Client: A phenylalanine stands out as the only aromatic residue at this site, on a Nocardiaceae protein of the polyketide cyclase / dehydrase and lipid transport family.

The target sequence is: MIHVRHSAIAAVPIHVAFAYIDDYRTVPDWMFGVSEFRPIGEFDQGMESTFDAAIHIGPSTLRSRLEVTEWEQDRVITLASLDGAANSSTWEFTAHGEDKTEISVDFAYKLPGGLAGKALGLIVEPFVETAVKNTEVTLRHNLEELYAKRNR

My starting minibinder, 72 residues long, is: SFTHEQMLEILRELAEELKKSPDAVEFIEVGALFIQSAIEKQAEENGPEGFDERMAEFLEVEDEALEVVRNN

Predicted complex (target, then binder):
Amino acid sequence: MIHVRHSAIAAVPIHVAFAYIDDYRTVPDWMFGVSEFRPIGEFDQGMESTFDAAIHIGPSTLRSRLEVTEWEQDRVITLASLDGAANSSTWEFTAHGEDKTEISVDFAYKLPGGLAGKALGLIVEPFVETAVKNTEVTLRHNLEELYAKRNR
Amino acid sequence: SFTHEQMLEILRELAEELKKSPDAVEFIEVGALFIQSAIEKQAEENGPEGFDERMAEFLEVEDEALEVVRNN
């Protein structure tokens, strides 16, 4: 598994940050390339909830099914692929006092071994790094904007 | 960084490495998505000259790669 990690501090309380990320309806507003993110099972939140996502890569759209495999209020959410190329994202939340939250992501994905697979990894890795970084930047911006509107 | 020709060769080599793998089509399609994105980006940055030719070459290589992995 190849790992891409990024962390950012948002000037919002931890329960605000967690609730925003945990709400499937917000995902297209902050997760890079995602245009659709909708529940496909009985649950739309928490452990074992499953989602169908549409992800844009250039002119093409990739569809992916994802499951929440780790969930703890105000601490962690893990989404893991149900089909296709193996991937997962783990979102961890750490409070910095009452008004700031560190939001860490670990995005993991699998590529083929061998020389061509390694070469493909060199093409893919910069894109994934940029996508994860841009996701964290957008997430922080959206959270701080949302919280500022609440507090006038 | 890889040239256009190098990226197409990576796709061909990927098909050969994976031709008996159950995940081969998925990895070829992932590789193809990124190569297509690179062709689009080159045209955005440097203008449309050669875009149609590079895209046509890519689509042909993608079809060949998919055929290699689907027929195994």

How should I read the comparisons?

Consultant: As predictions, since structures and effects alike come from computation and not from experiment. Each trial makes one replacement in the working design, the best binder so far, and is judged against it.

Client: What does L33A, in the binder's second helix, do?

Consultant: It is predicted to boost binding greatly, and it enters the working design. Leucine rests against target I57 and S60, whereas alanine meets I57 and L62. Binder L14, E26 and S37 also gain contacts with target P112, A85 and I57, respectively, suggesting that a smaller side chain lets the whole binder settle closer.

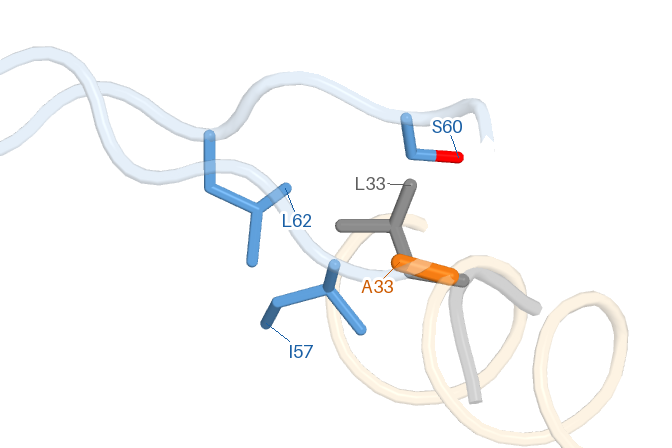
L33A beside target I57, S60 and L62, with the old side chain gray, the new one orange and target residues blue. Dashes in these pictures mark polar contacts in a single prediction; the discussion ignores those that don't recur across predictions.

Client: And E17L, in the first helix?

Consultant: That is computed to be highly unfavorable, so E17 stays. The glutamate lies against target G114 and A116 and hydrogen-bonds to the backbone of L115 and A116, at the start of a helix. Leucine's side chain cannot make such bonds, which may be why the variant cannot be placed reliably on the target.

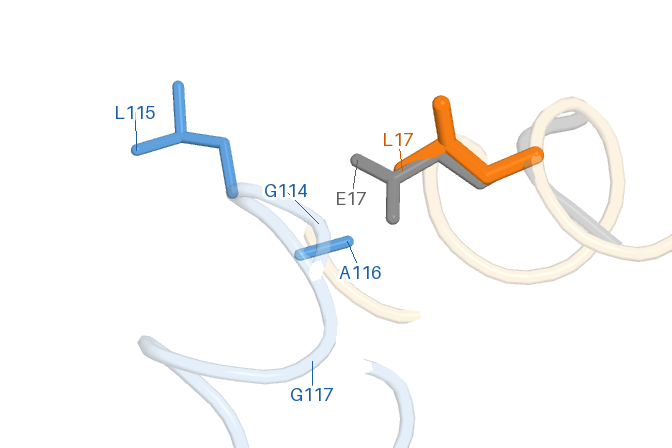
E17L laid onto the earlier design's pose, with target G114, L115, A116 and G117.

Client: What about reversing a charge in the second helix with E26R?

Consultant: Binding is predicted to weaken sharply, and the glutamate is kept. It touches target G84 and A85 and hydrogen-bonds to the A85 backbone, while arginine retains only G84. A long, positive side chain probably suits this loop less than an acidic one.

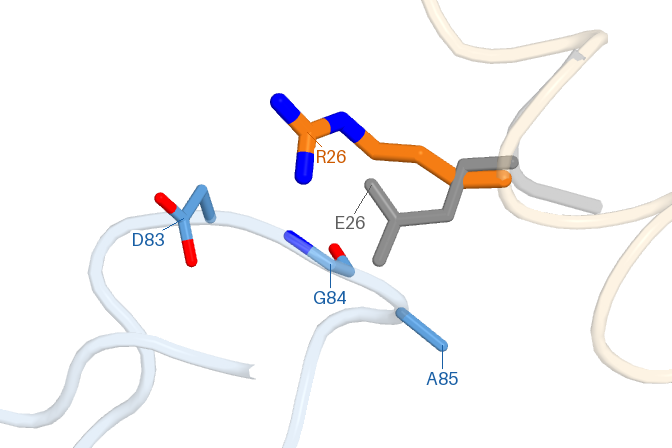
E26R near target D83, G84 and A85.

Client: How does F2W fare, in the binder's N-terminal loop?

Consultant: It is predicted to diminish binding substantially and is dropped. Both rings contact target A119, L122 and I123, although binder E26 loses target A85 elsewhere. The larger ring might shift the binder, but the local contacts do not explain the result.

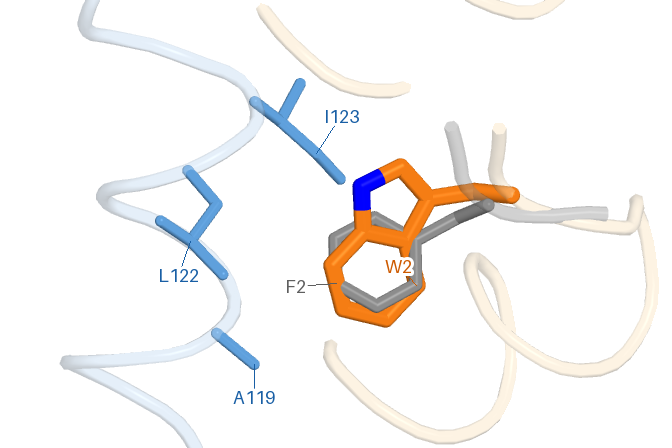
F2W with target A119, L122 and I123.

Client: What happens with E13F, in the first helix?

Consultant: A large loss of binding is predicted, so E13 remains. Glutamate only grazes target A116, while phenylalanine reaches L115 and A119. Other first-helix residues gain contacts too, but binder F2 loses target A119 and I123, and binder M7 loses I123. The new contacts seem to come at the expense of more useful ones.

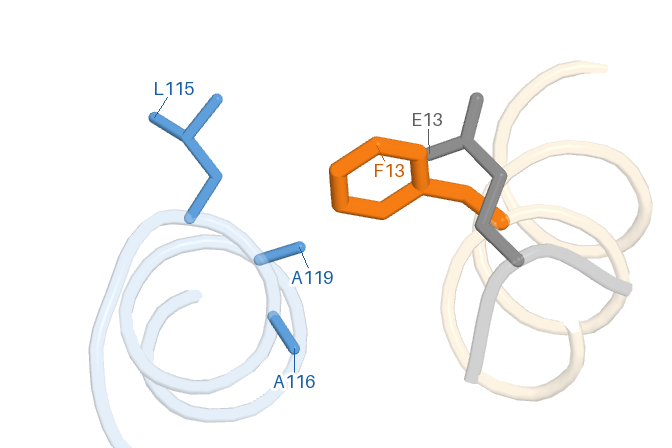
E13F alongside target L115, A116 and A119.

Client: F27Y adds a hydroxyl in the second helix. What follows?

Consultant: The replacement is computed to be unfavorable and is set aside. Tyrosine keeps phenylalanine's contacts with target A85, L111 and P112 and adds a hydrogen bond to the K110 backbone. However, binder I10 loses target L120, and binder E26 loses A85. The bond may not repay those losses and the cost of stripping water from the hydroxyl.

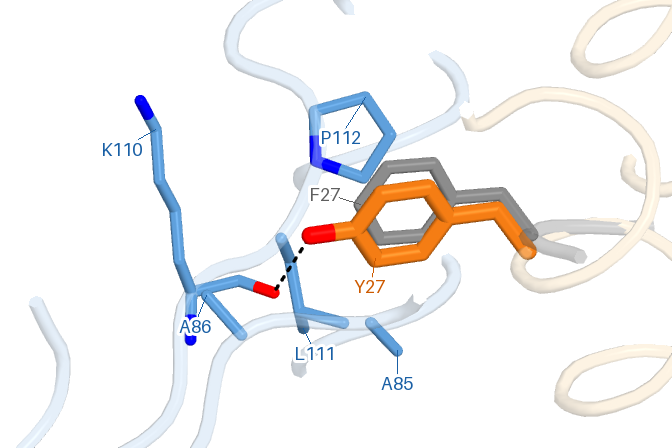
F27Y among target A85, K110, L111 and P112.

Client: And I35V, further along that helix?

Consultant: It is predicted to weaken binding, so isoleucine stays. I35 just brushes target I123, and valine has no consistent partner. Binder contacts with target L120, P112 and I57 also slip elsewhere, so the extra methyl group may support the fit indirectly.

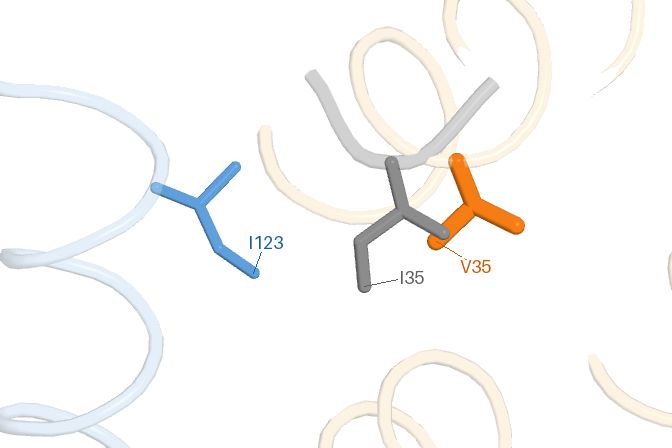
I35V next to target I123.

Client: What does E40I do, late in the second helix?

Consultant: This one is predicted to strengthen binding, and it joins L33A in the working design. Both side chains lie against target P59, so the gain involves no new partner. A nonpolar side chain plausibly matches the proline ring better than a charged one.

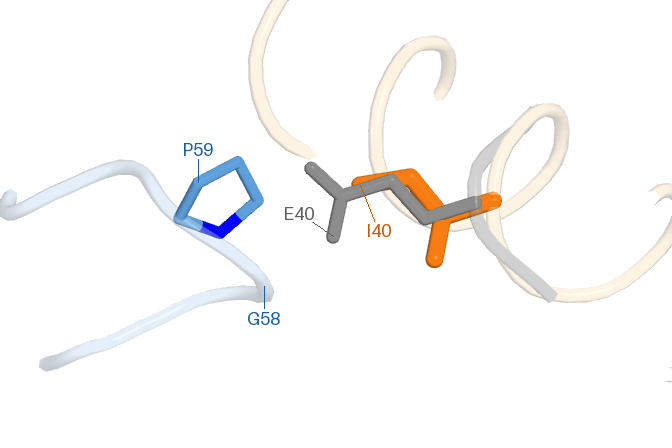
E40I beside target G58 and P59.

Client: How about E29V, on the same helix?

Consultant: Predicted binding is essentially unchanged, and E29 is retained. Either residue only skims target L62. Binder K41 gains a contact with target F127, to no evident benefit.

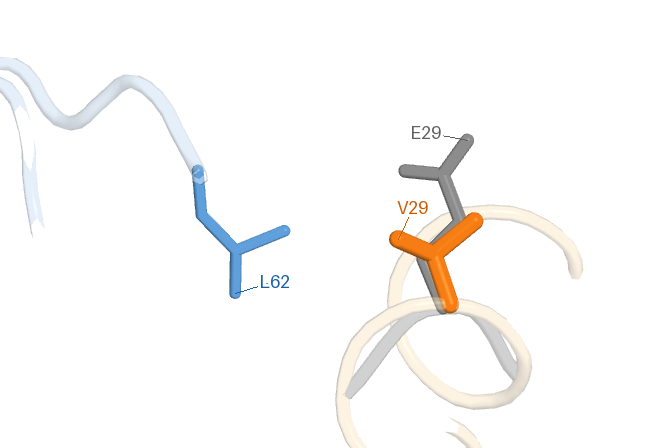
E29V near target L62.

Client: What is the effect of F34I, in the middle of the second helix?

Consultant: It is predicted to diminish binding and is not adopted. Phenylalanine spans target I57, V124 and F127, whereas isoleucine reaches only the latter two. It appears too short to bridge the target's strand and helix.

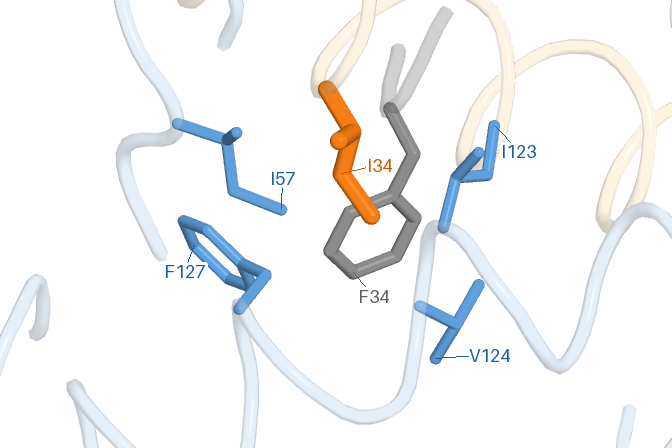
F34I with target I57, I123, V124 and F127.

Client: And F34L at the same position?

Consultant: That is also computed to be unfavorable, leaving F34 in place. Leucine keeps all the ring's partners and adds target I123, so reach alone cannot be the explanation. Both replacements cost binder L14 its contact with target P112, hinting that the flat aromatic ring helps set how the binder sits.

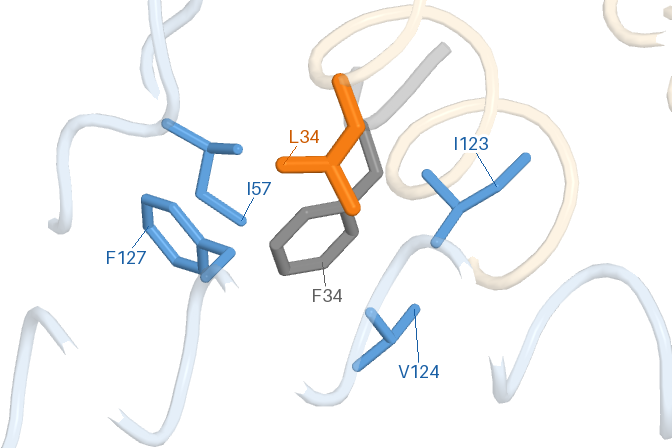
F34L amid target I57, I123, V124 and F127.

Client: What about S37A, one helical turn further on?

Consultant: Binding is predicted to strengthen, and the working design becomes L33A/S37A/E40I. Serine makes only glancing contact with target I57 and G58. Alanine sits against target F127, which binder K41 now touches as well. A small nonpolar group likely suits that aromatic surface better than a hydroxyl does.

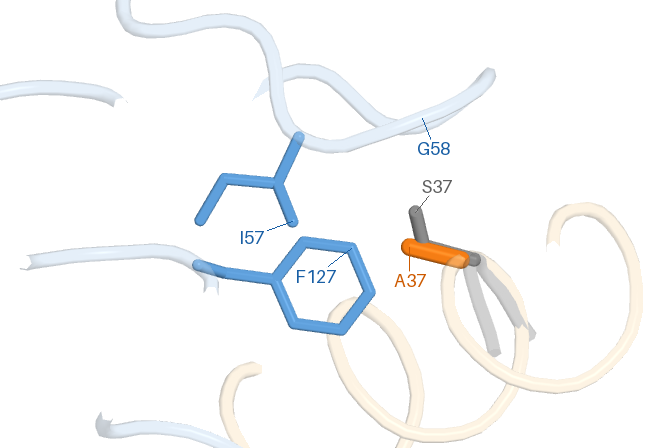
S37A with target I57, G58 and F127.

Client: How does F34V fare in that design?

Consultant: It is predicted to weaken binding severely and is discarded. Valine gives up target I57, V124 and F127 and touches only I123, while binder A33 loses target L62. So small a side chain presumably leaves much of the ring's space unfilled.

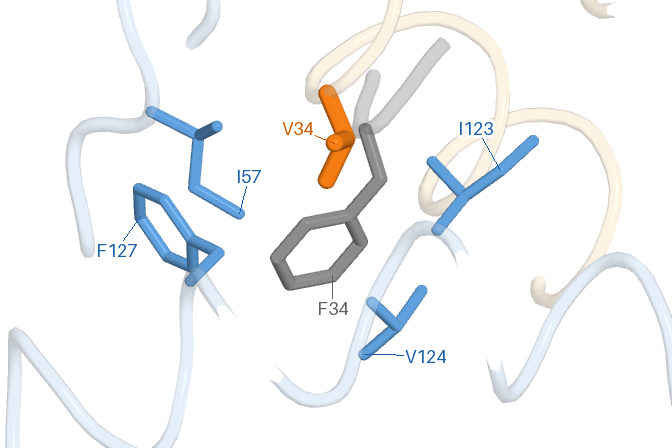
F34V near target I57, I123, V124 and F127.

Client: What does E26D do?

Consultant: It is computed to be about neutral, so the working design keeps E26. Both acids contact target G84, and binder F27 picks up target K110. Taken with E26R, this suggests that charge matters more here than a small difference in length.

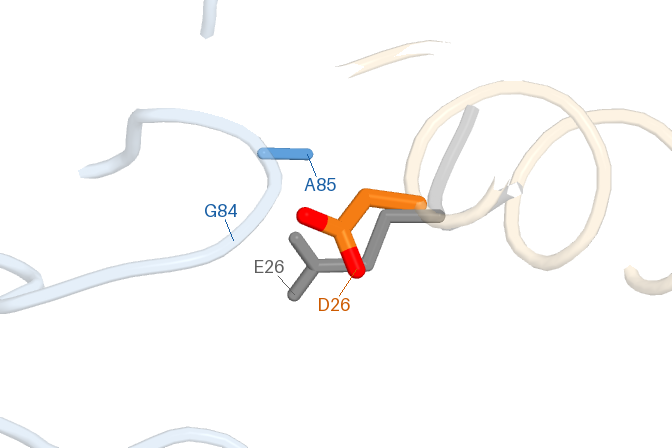
E26D beside target G84 and A85.

Client: And G31L, which adds a side chain to the second helix?

Consultant: The replacement is predicted to diminish binding, and glycine stays. Leucine turns a marginal contact with target L120 into a full one, but binder M7, I10 and L14 lose target I123, L120 and P112, respectively. The added bulk may push the first helix out of position.

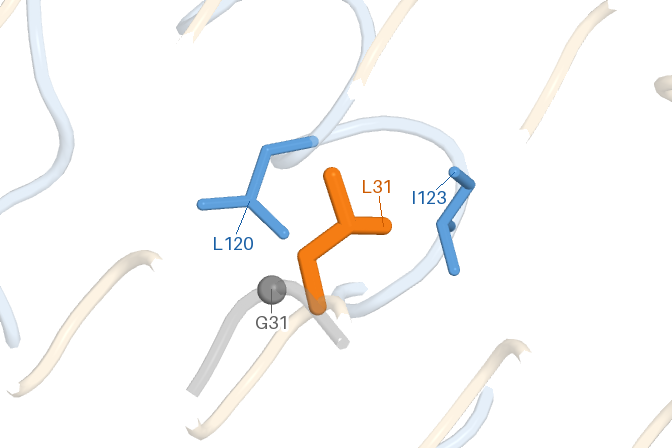
G31L alongside target L120 and I123.

Client: What comes of F27M?

Consultant: No real change in binding is predicted, and F27 is kept. Methionine covers the same target residues, A85, L111 and P112. This patch apparently accepts a flexible nonpolar chain as readily as a ring.

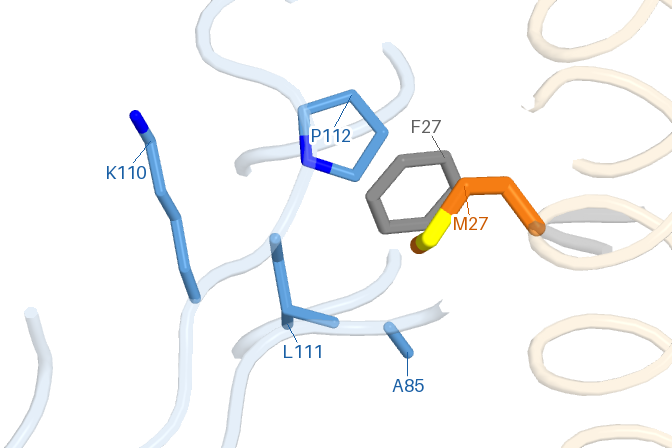
F27M among target A85, K110, L111 and P112.

Client: How about F34R?

Consultant: It is computed to be very unfavorable and is rejected. Where phenylalanine nestles among target I57, V124 and F127, the arginine variant has no dependable bound arrangement, so its contacts cannot be read. Burying a charge among nonpolar residues is the likely difficulty.

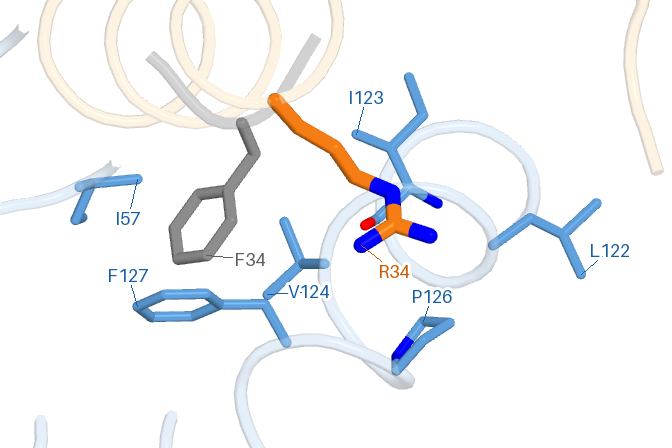
F34R with target I57, I123, V124 and F127.

Client: What does F2L do, back in the N-terminal loop?

Consultant: Weaker binding is predicted, so F2 remains. Leucine holds target L122 and I123 but misses A119. Elsewhere, binder E17 loses its hydrogen bond to target L115, and binder A37 and A38 lose target F127. Considering F2W too, phenylalanine seems the closest match in size and shape.

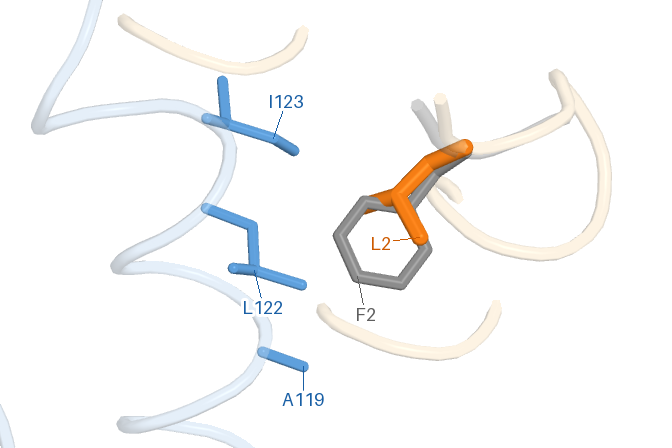
F2L next to target A119, L122 and I123.

Client: And L18F, in the first helix?

Consultant: That is computed to be unfavorable and is not carried forward. Either residue contacts target P112, but with phenylalanine, the neighboring binder E17 loses target G114 and its hydrogen bonds to the L115 and A116 backbone. The ring probably displaces that polar anchor.

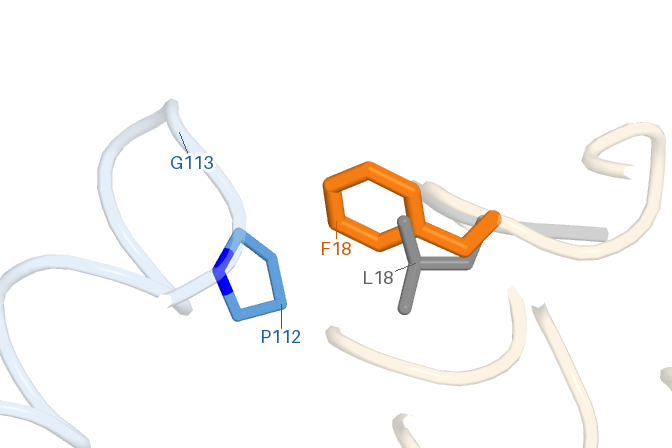
L18F near target P112 and G113.

Client: Which design comes out best overall?

Consultant: L33A/S37A/E40I, which is predicted to bind far more strongly than the start and has a confidently modelled interface.

Its sequence is: SFTHEQMLEILRELAEELKKSPDAVEFIEVGAAFIQAAIIKQAEENGPEGFDERMAEFLEVEDEALEVVRNN

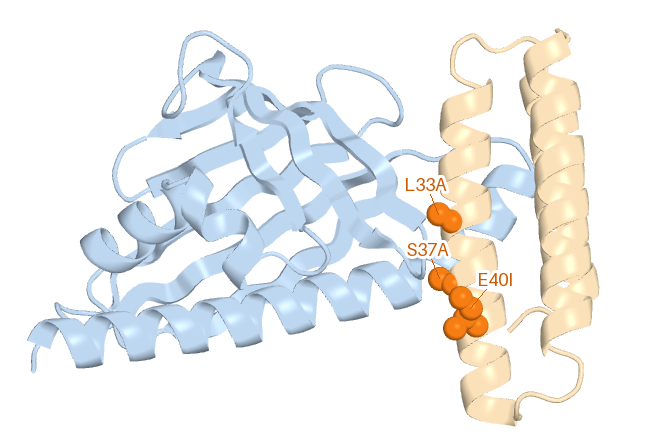
The whole complex, with the target pale blue, the binder pale orange and the L33A/S37A/E40I side chains as orange spheres.

Client: So what does this target want from a binder?

Consultant: The predictions favor a closely fitted nonpolar face with a polar anchor. Binder F34 bridges target I57, V124 and F127, binder F2 covers target A119, L122 and I123, and phenylalanine outperforms every alternative tried at both positions. Binder E17 supplies the anchor by bonding to the backbone of target L115 and A116.

Along the binder's second helix, the favored choices are alanine at 33 facing target I57 and L62, alanine at 37 facing F127, and isoleucine at 40 against P59. Position 26 takes either acid, 27 takes phenylalanine or methionine, and 35 prefers isoleucine to valine.

The predictions argue against arginine at binder positions 26 and 34, a hydroxyl at 27, and extra bulk at 2, 13, 18 or 31. On this surface, a larger side chain can gain contacts of its own while costing its neighbors theirs, so each replacement needs judging across the whole interface.